# A minibinder against a carboxymuconolactone decarboxylase family protein

The surface covered by the binder was mostly helical, with charged side chains flanking small nonpolar patches. It belonged to a carboxymuconolactone decarboxylase family protein from Acidimicrobiia, possibly a single domain of it. Every structure and outcome here was computed, and none was measured.

Target sequence: MRLNSYEVDPGGHKRLIGWAEHLDRGILPKELRALVETRVSQINGCAFCLAMHTDEGRTAGLPQAKLDTVAAWRDDPTFTDRERAALDLAETMTRIADGGRVSDDVWDAAAAAFDEAELASLVQVVAIINAFNRINVATERGSNHYLEYASHR

Starting binder, 86 residues: SEERQRPYSPEEVSEVARELAEEVRAEGIFEGAAAKFGARDGLYLVVAKAWARLTQQEGYSEANGDAITDALLERLKERYKPELEQ

Folding the sequences together gives this model.
Amino acid sequence: MRLNSYEVDPGGHKRLIGWAEHLDRGILPKELRALVETRVSQINGCAFCLAMHTDEGRTAGLPQAKLDTVAAWRDDPTFTDRERAALDLAETMTRIADGGRVSDDVWDAAAAAFDEAELASLVQVVAIINAFNRINVATERGSNHYLEYASHR
Amino acid sequence: SEERQRPYSPEEVSEVARELAEEVRAEGIFEGAAAKFGARDGLYLVVAKAWARLTQQEGYSEANGDAITDALLERLKERYKPELEQ
Repeated sequence: MRLNSYEVDPGGHKRLIGWAEHLDRGILPKELRALVETRVSQINGCAFCLAMHTDEGRTAGLPQAKLDTVAAWRDDPTFTDRERAALDLAETMTRIADGGRVSDDVWDAAAAAFDEAELASLVQVVAIINAFNRINVATERGSNHYLEYASHR
Repeated sequence: SEERQRPYSPEEVSEVARELAEEVRAEGIFEGAAAKFGARDGLYLVVAKAWARLTQQEGYSEANGDAITDALLERLKERYKPELEQ
């Protein structure tokens, strides 16, 4: 790890965790959030977040098969319309620097599947996982701390 | 906050931090976090979750939350020093 930014600036870390805790108490189901967080972490290449959110998804009751295929959700008919709309929005937002905007089709599908409060929460879930992904990747936190401690207990 | 919270005295900060540290100990909160994330990351997660809880409660502000959780961090560093030095 290059820098433990959470130890060096715990004030910033506390505010990110406070935001995450707010969203965790929100109205979106844990299963849906875990799918979104997993997919975003795959795109951004965050091993720490990927290990954490796949584990959270399993604990919340997601079948392992769904976690295994979430990167290919377009080709997997077991994903519901709500899940597909959320994943499409999450992928588009994660790649916003490459694509420039969220297309009307992506937004309209999300707005049809989620009410206003749910959609606001979904946008924030995608934003915060991107923030955690970028911090953890830039500082090379990696997944070995999580899995290493779990395996040696 | 909805209501202005006055700054806590150092004595009030210390007392709240002591109570939180005892809760962490009594409920095994550090051990649970450390098992999942390692001792150092677990420590900062425990402190950050305490901050989030305090600042969302009526009567607490971010400033008092920061003061209390700074004191909490120092107490937990001392309490779990062997684990943190592993």

The binder's third helix lay along the target from E7 to R25. Its second helix reached the target's F48, M52 and D55, and its fourth faced the target's K14 and R15. Each mutant was compared with the parent sequence, meaning the best design up to that point. Mutated positions always belong to the binder.

## 1. Position 52

The first mutation was A to L at position 52, where alanine rested against the target's E21. The mutant ranked far worse. Leucine still touched E21, but the binder lost contacts with the target's F48, I17 and R25. The larger side chain probably wedged the helices apart.

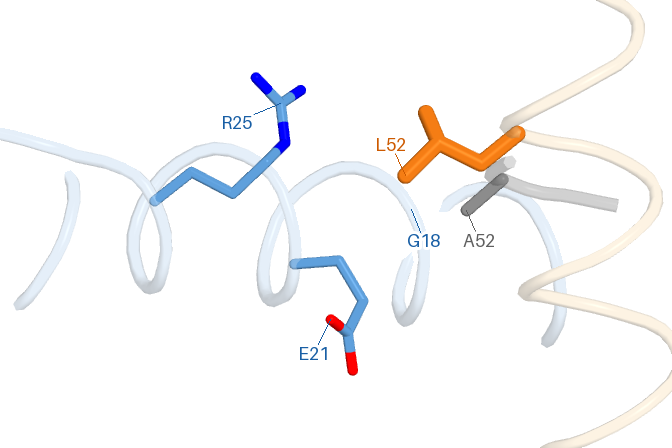
A to L at position 52 near target G18, E21 and R25, with the old side chain gray, the new one orange and target residues blue. In every panel, a dashed line is a polar contact in that particular model; the text goes by what most predictions agree on, which may be fewer bonds.

## 2. Positions 34, 36, 45 and 70

This mutant combined A to G at position 34, K to I at 36, L to Y at 45 and D to N at 70. A34 had no steady partner, L45 touched the target's I17, and K36 and D70 formed salt bridges with its D55 and K14.

It came out behind in the prediction. The new I36 met the target's F48, M52 and Y146, while Y45 kept I17 and hydrogen-bonded to E21. However, salt bridges to the target's D55, K14 and E21 and a hydrogen bond to R25 disappeared, perhaps outweighing those gains.

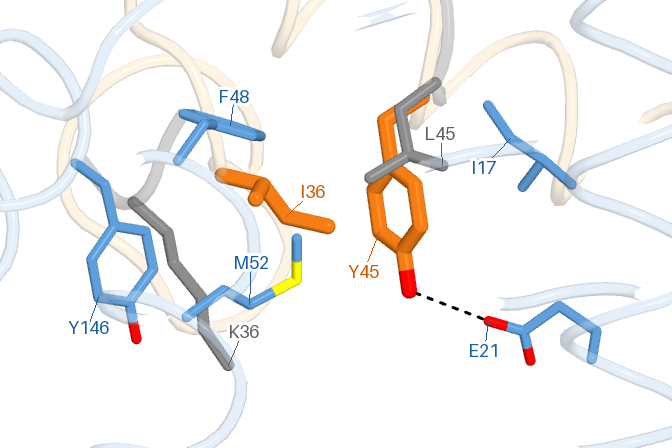
K to I at position 36 and L to Y at 45, overlaid near target I17, E21, F48, M52 and Y146.

## 3. Positions 37, 51, 56 and 62

The mutations were F to R at position 37, W to H at 51, Q to N at 56 and E to T at 62. On the target, F37 had covered F48 and M52, W51 lay against K14 and R15, Q56 hydrogen-bonded to R25, and E62 paired with R15.

The mutant fell far behind, with no reliable placement on the target. Putting a charge on a nonpolar patch was one plausible cause among several.

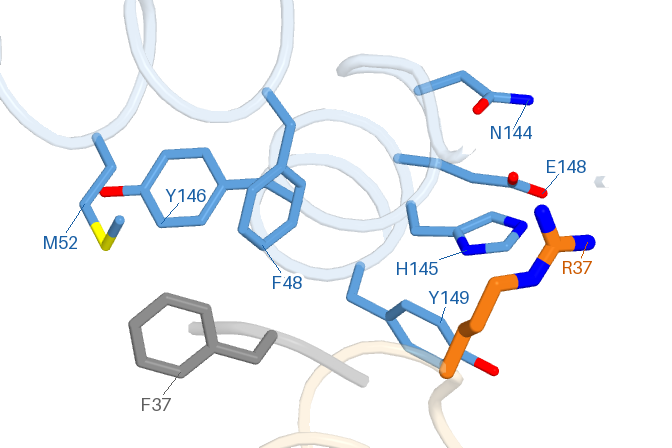
F to R at position 37, overlaid on the parent's pose near target F48, M52 and Y146.

## 4. Position 40

R to Y at position 40 replaced an arginine salt-bridged to the target's E7. The result ranked worse. Tyrosine found no lasting partner, and the binder's Q56 released the target's R25, although its K36 gained the target's Y149. A neutral ring apparently could not replace the charge pair.

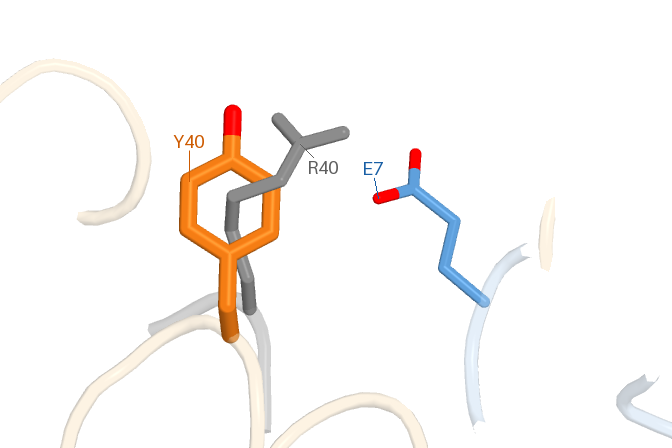
R to Y at position 40 beside target E7.

## 5. Position 38

G to F at position 38 changed a loop glycine with no steady target contact. The prediction put this mutant behind its parent. Phenylalanine reached the target's Y149 and H152, but the binder shifted, gaining contacts with target H145 and G18 while losing ones with F48, P10 and I17. The ring seemed to draw the binder away from its nonpolar footholds.

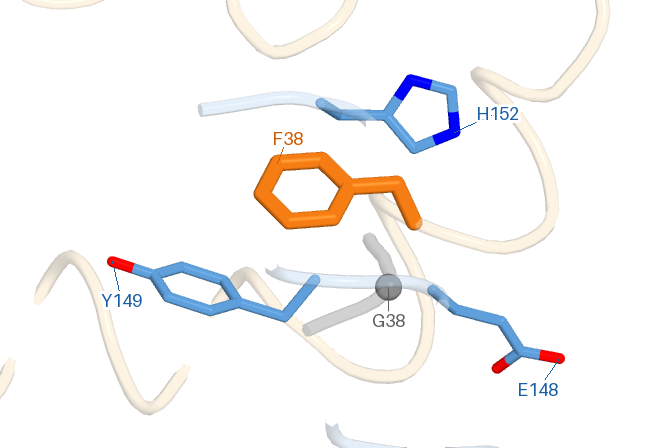
G to F at position 38 near target E148, Y149 and H152.

## 6. Positions 34, 45, 48 and 66

Here A to Y at position 34 accompanied L to I at 45, A to L at 48 and D to K at 66. A34 had no regular partner, L45 and A48 shared the target's I17, and A48 also touched K14. D66 paired with the target's K14 and R15.

This mutant ranked far worse and yielded no dependable complex. Crowding at 48 or repulsion from the lysine at 66 could have contributed.

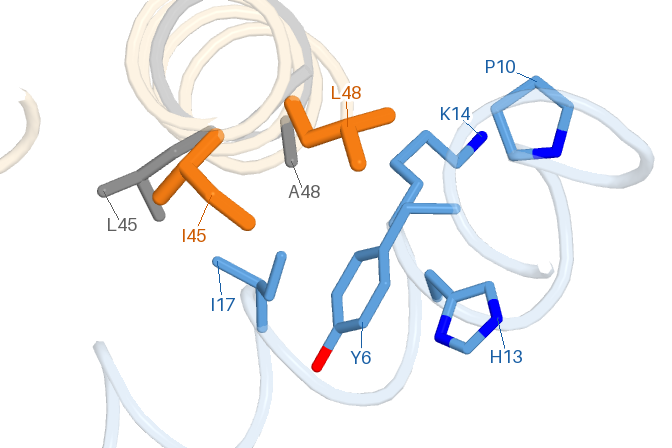
A to L at position 48 and L to I at 45 near target H13, K14 and I17.

## 7. Positions 35, 44, 45 and 70

The mutant carried A to T at position 35, Y to A at 44, L to I at 45 and D to M at 70. A35 had grazed the target's Y149, Y44 covered its E7 and P10, L45 met I17, and D70 paired with K14.

It came out far behind, its position uncertain. Removing both an aromatic surface and a salt bridge probably left too little to hold it.

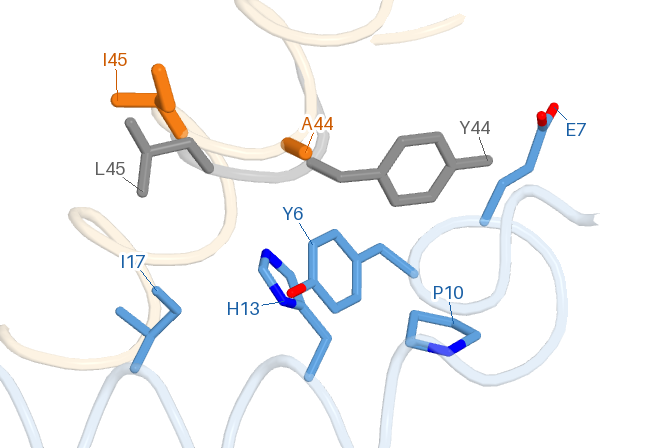
Y to A at position 44 and L to I at 45, overlaid on the parent's pose near target E7, P10 and I17.

## 8. Positions 41, 48, 52 and 66

D to N at position 41 came with A to V at both 48 and 52, and D to L at 66. The aspartates had paired with the target's R141, K14 and R15, and the alanines sat against its K14, I17 and E21.

The ranking was far worse, and no convincing pose emerged. Two charges were gone, and branched valines may have fitted poorly where alanines had allowed close approach.

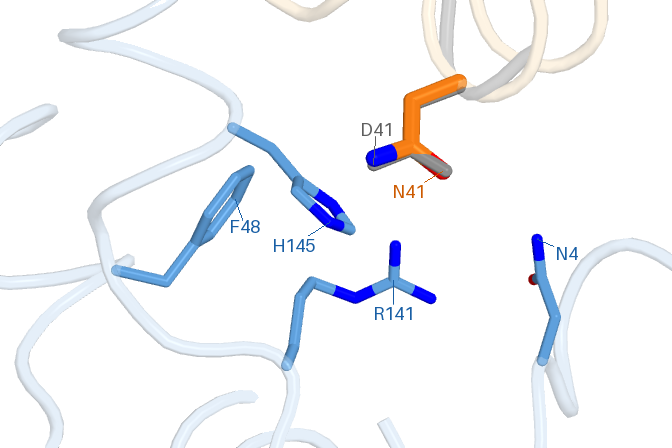
D to N at position 41, overlaid on the parent's pose near target N4, F48, R141 and H145.

## 9. Position 49

K to V at position 49 replaced the lysine paired with the target's E21. On its own, this mutation put the design far behind, without a trustworthy pose. Valine lacks lysine's reach and charge and is less suited to helices, any of which might have mattered.

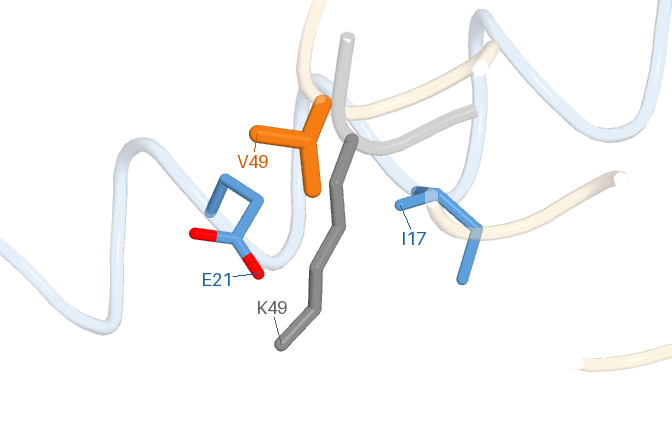
K to V at position 49 near target I17 and E21.

## 10. Positions 16, 36, 40 and 48

This mutant joined V to I at position 16, K to R at 36, R to E at 40 and A to E at 48. V16 had no steady target contact, K36 and R40 paired with the target's D55 and E7, and A48 touched its K14 and I17.

It ranked far worse and could not be placed reliably. Glutamate at 40 may have repelled the target's E7, while glutamate at 48 may have lacked room.

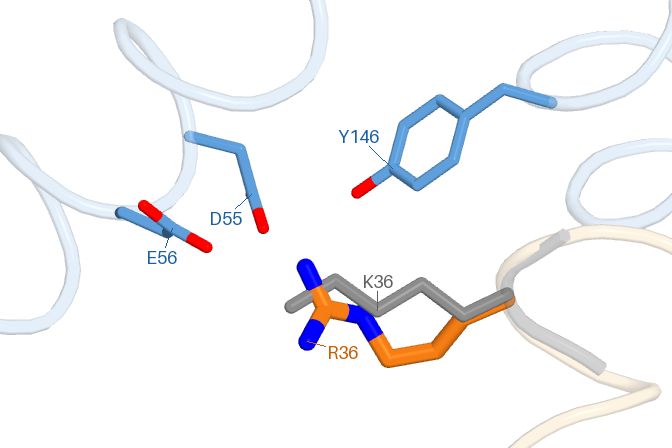
K to R at position 36, overlaid on the parent's pose near target D55, E56 and Y146.

## 11. Position 51

W to D at position 51 exchanged a tryptophan lying against the target's K14 and R15. The mutant came out far behind in the prediction. Aspartate touched only K14, and the binder lost its hydrogen bond to target R25 while gaining one to H145. Lysine and arginine have long hydrocarbon stems, and a broad ring across them apparently served better than a short opposite charge.

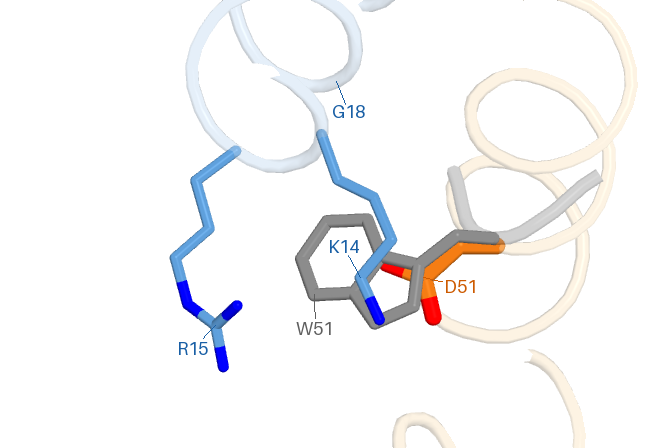
W to D at position 51 near target K14, R15 and G18.

## 12. Positions 34, 41, 62 and 66

The mutations were A to G at position 34, D to E at 41, E to H at 62 and D to R at 66. A34 lacked a steady partner, D41 paired with the target's R141, E62 with R15, and D66 with K14 and R15.

A far worse ranking followed, with the pose unresolved. The fourth helix had probably become a poor match for the positive patch opposite.

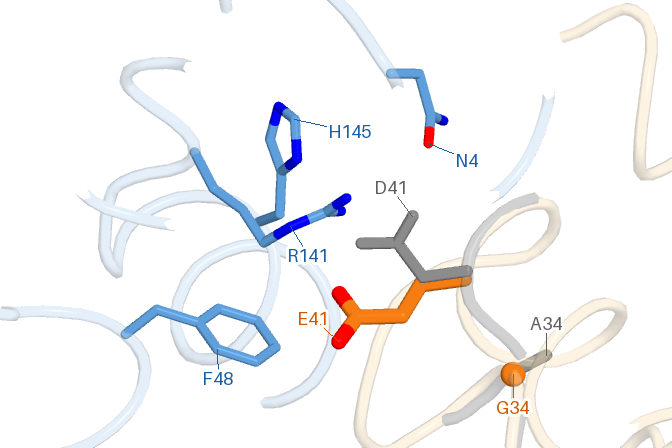
D to E at position 41 and A to G at 34, overlaid on the parent's pose near target N4, R141 and H145.

## 13. Position 8

Y to W at position 8 altered a loop residue with no steady target contact. The mutant came out far ahead and became the parent sequence. Tryptophan made no steady contact either. The binder's Q56 gained packing and a hydrogen bond to the backbone at target G18, while its D66 lost the bridge to K14. The contacts did not explain so large a gain, though the ring may have steadied the binder's own fold.

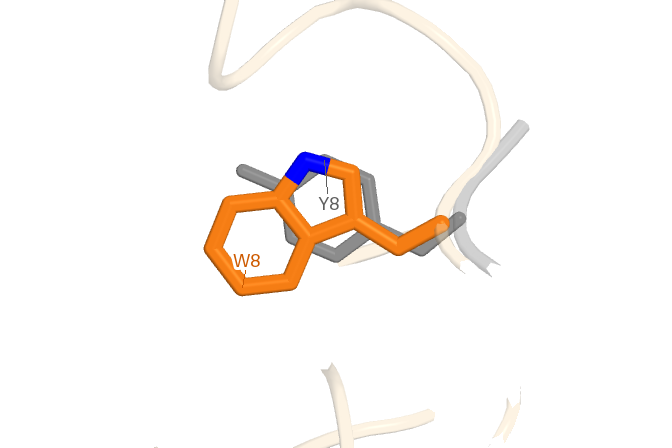
Y to W at position 8, with no target residue close enough to draw.

## 14. Positions 14, 15, 29 and 44

S to D at position 14, E to R at 15, I to L at 29 and Y to R at 44 were made together. Only Y44 had steady partners, the target's E7 and P10.

This mutant ranked far worse, with no credible pose. Losing the ring over the target's proline was a possible cause, as was a disturbed fold.

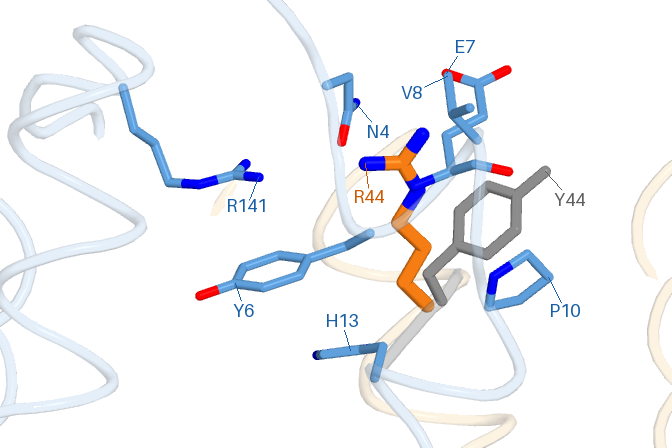
Y to R at position 44, overlaid on the parent's pose near target E7 and P10.

## 15. Positions 41, 47, 52 and 70

The mutant combined D to N at position 41, V to M at 47, A to R at 52 and D to N at 70. The aspartates had paired with the target's R141 and K14, V47 brushed K14, and A52 touched E21.

It finished far behind its parent, and its placement was uncertain. Neutralizing two acids and enlarging position 52 could each have hurt.

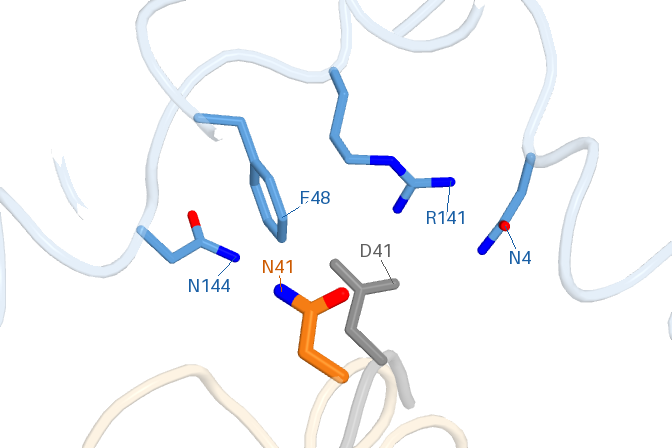
D to N at position 41, overlaid on the parent's pose near target N4, R141 and N144.

## 16. Positions 27, 32, 55 and 63

The mutations were E to K at position 27, G to E at 32, T to V at 55 and A to E at 63. None of the old residues touched the target steadily.

The mutant ranked better, and all four mutations were carried forward. None formed a steady contact, but the binder's K36 gained a backbone-to-backbone hydrogen bond with the target's L147. Replacing glycine might have firmed up the second helix, though no mutation could be credited individually.

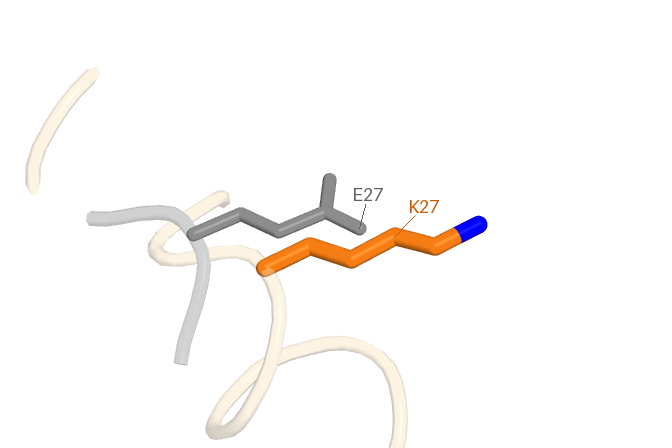
E to K at position 27, with no target residue close enough to draw.

## 17. Positions 1, 2, 25 and 62

S to N at position 1 came with E to P at 2, R to Y at 25 and E to I at 62. Only E62 had a steady partner, forming a salt bridge with the target's R15.

The prediction placed this mutant behind. Isoleucine only skimmed R15, and the other new residues made no lasting contact, so the missing charge pair was the likeliest explanation.

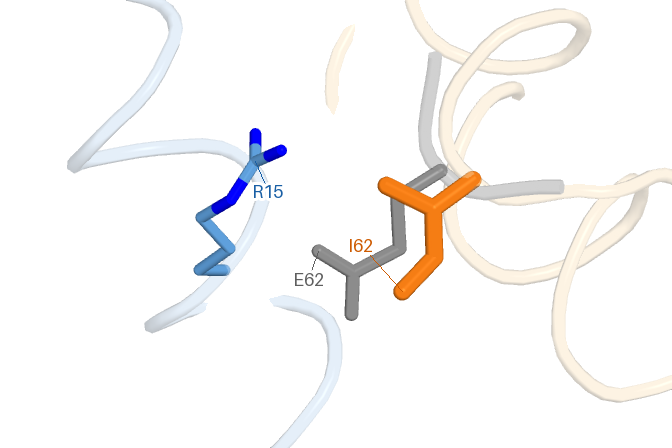
E to I at position 62 beside target R15.

## 18. Positions 36, 40, 49 and 56

This mutant carried K to F at position 36, R to A at 40, K to Y at 49 and Q to N at 56. In the parent, K36 bonded to the target's L147 backbone, R40 paired with E7, K49 lay against E21, and Q56 hydrogen-bonded to G18 and R25.

It ranked worse. F36 met the target's D55 and Y149, Y49 covered I17 and E21, and the shorter N56 bonded to G18 and E21 instead of R25. Contacts with the target's E7, N4 and P10 were lost, suggesting that this end of the interface had loosened.

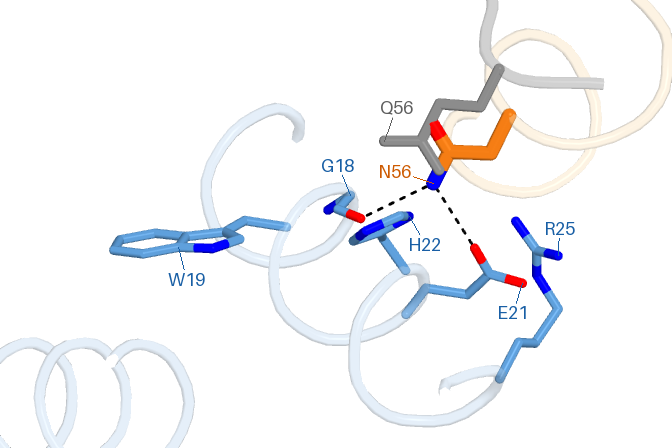
Q to N at position 56 near target G18, E21 and R25.

## The best design

Mutant 16 was the best overall, ranking far better than the start, with a confidently predicted interface. It carried Y to W at position 8 plus its own four mutations, none in steady contact with the target.

Final binder: SEERQRPWSPEEVSEVARELAEEVRAKGIFEEAAAKFGARDGLYLVVAKAWARLVQQEGYSEENGDAITDALLERLKERYKPELEQ

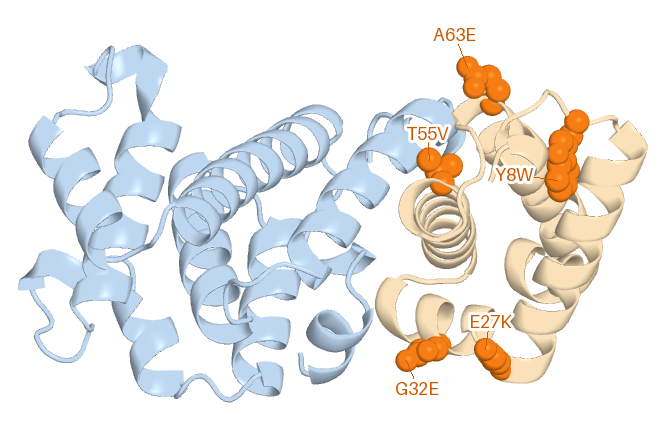
The final complex, with the target pale blue, the binder pale orange and side chains changed from the start as orange spheres.

## What this target wants from a binder

The predictions favored keeping the third helix close against the target. Single mutations supported a broad aromatic at binder position 51 over target K14 and R15, a small residue at 52, lysine at 49 beside target E21, arginine at 40 opposite target E7, and glycine at 38.

Combined mutations gave less certain support to aromatics at binder position 37, over target F48 and M52, and at 44, over P10. The same held for leucine at 45 and alanine at 48 against target I17, and glutamine at 56 reaching G18 and R25. Acids were favored at binder position 41, facing target R141, and at 62, 66 and 70, facing K14 and R15.

The predictions argued against adding bulk at close contacts, removing or reversing paired charges, and trading established contacts for new nonpolar ones. The gains came from positions outside the interface, with its side chains left in place.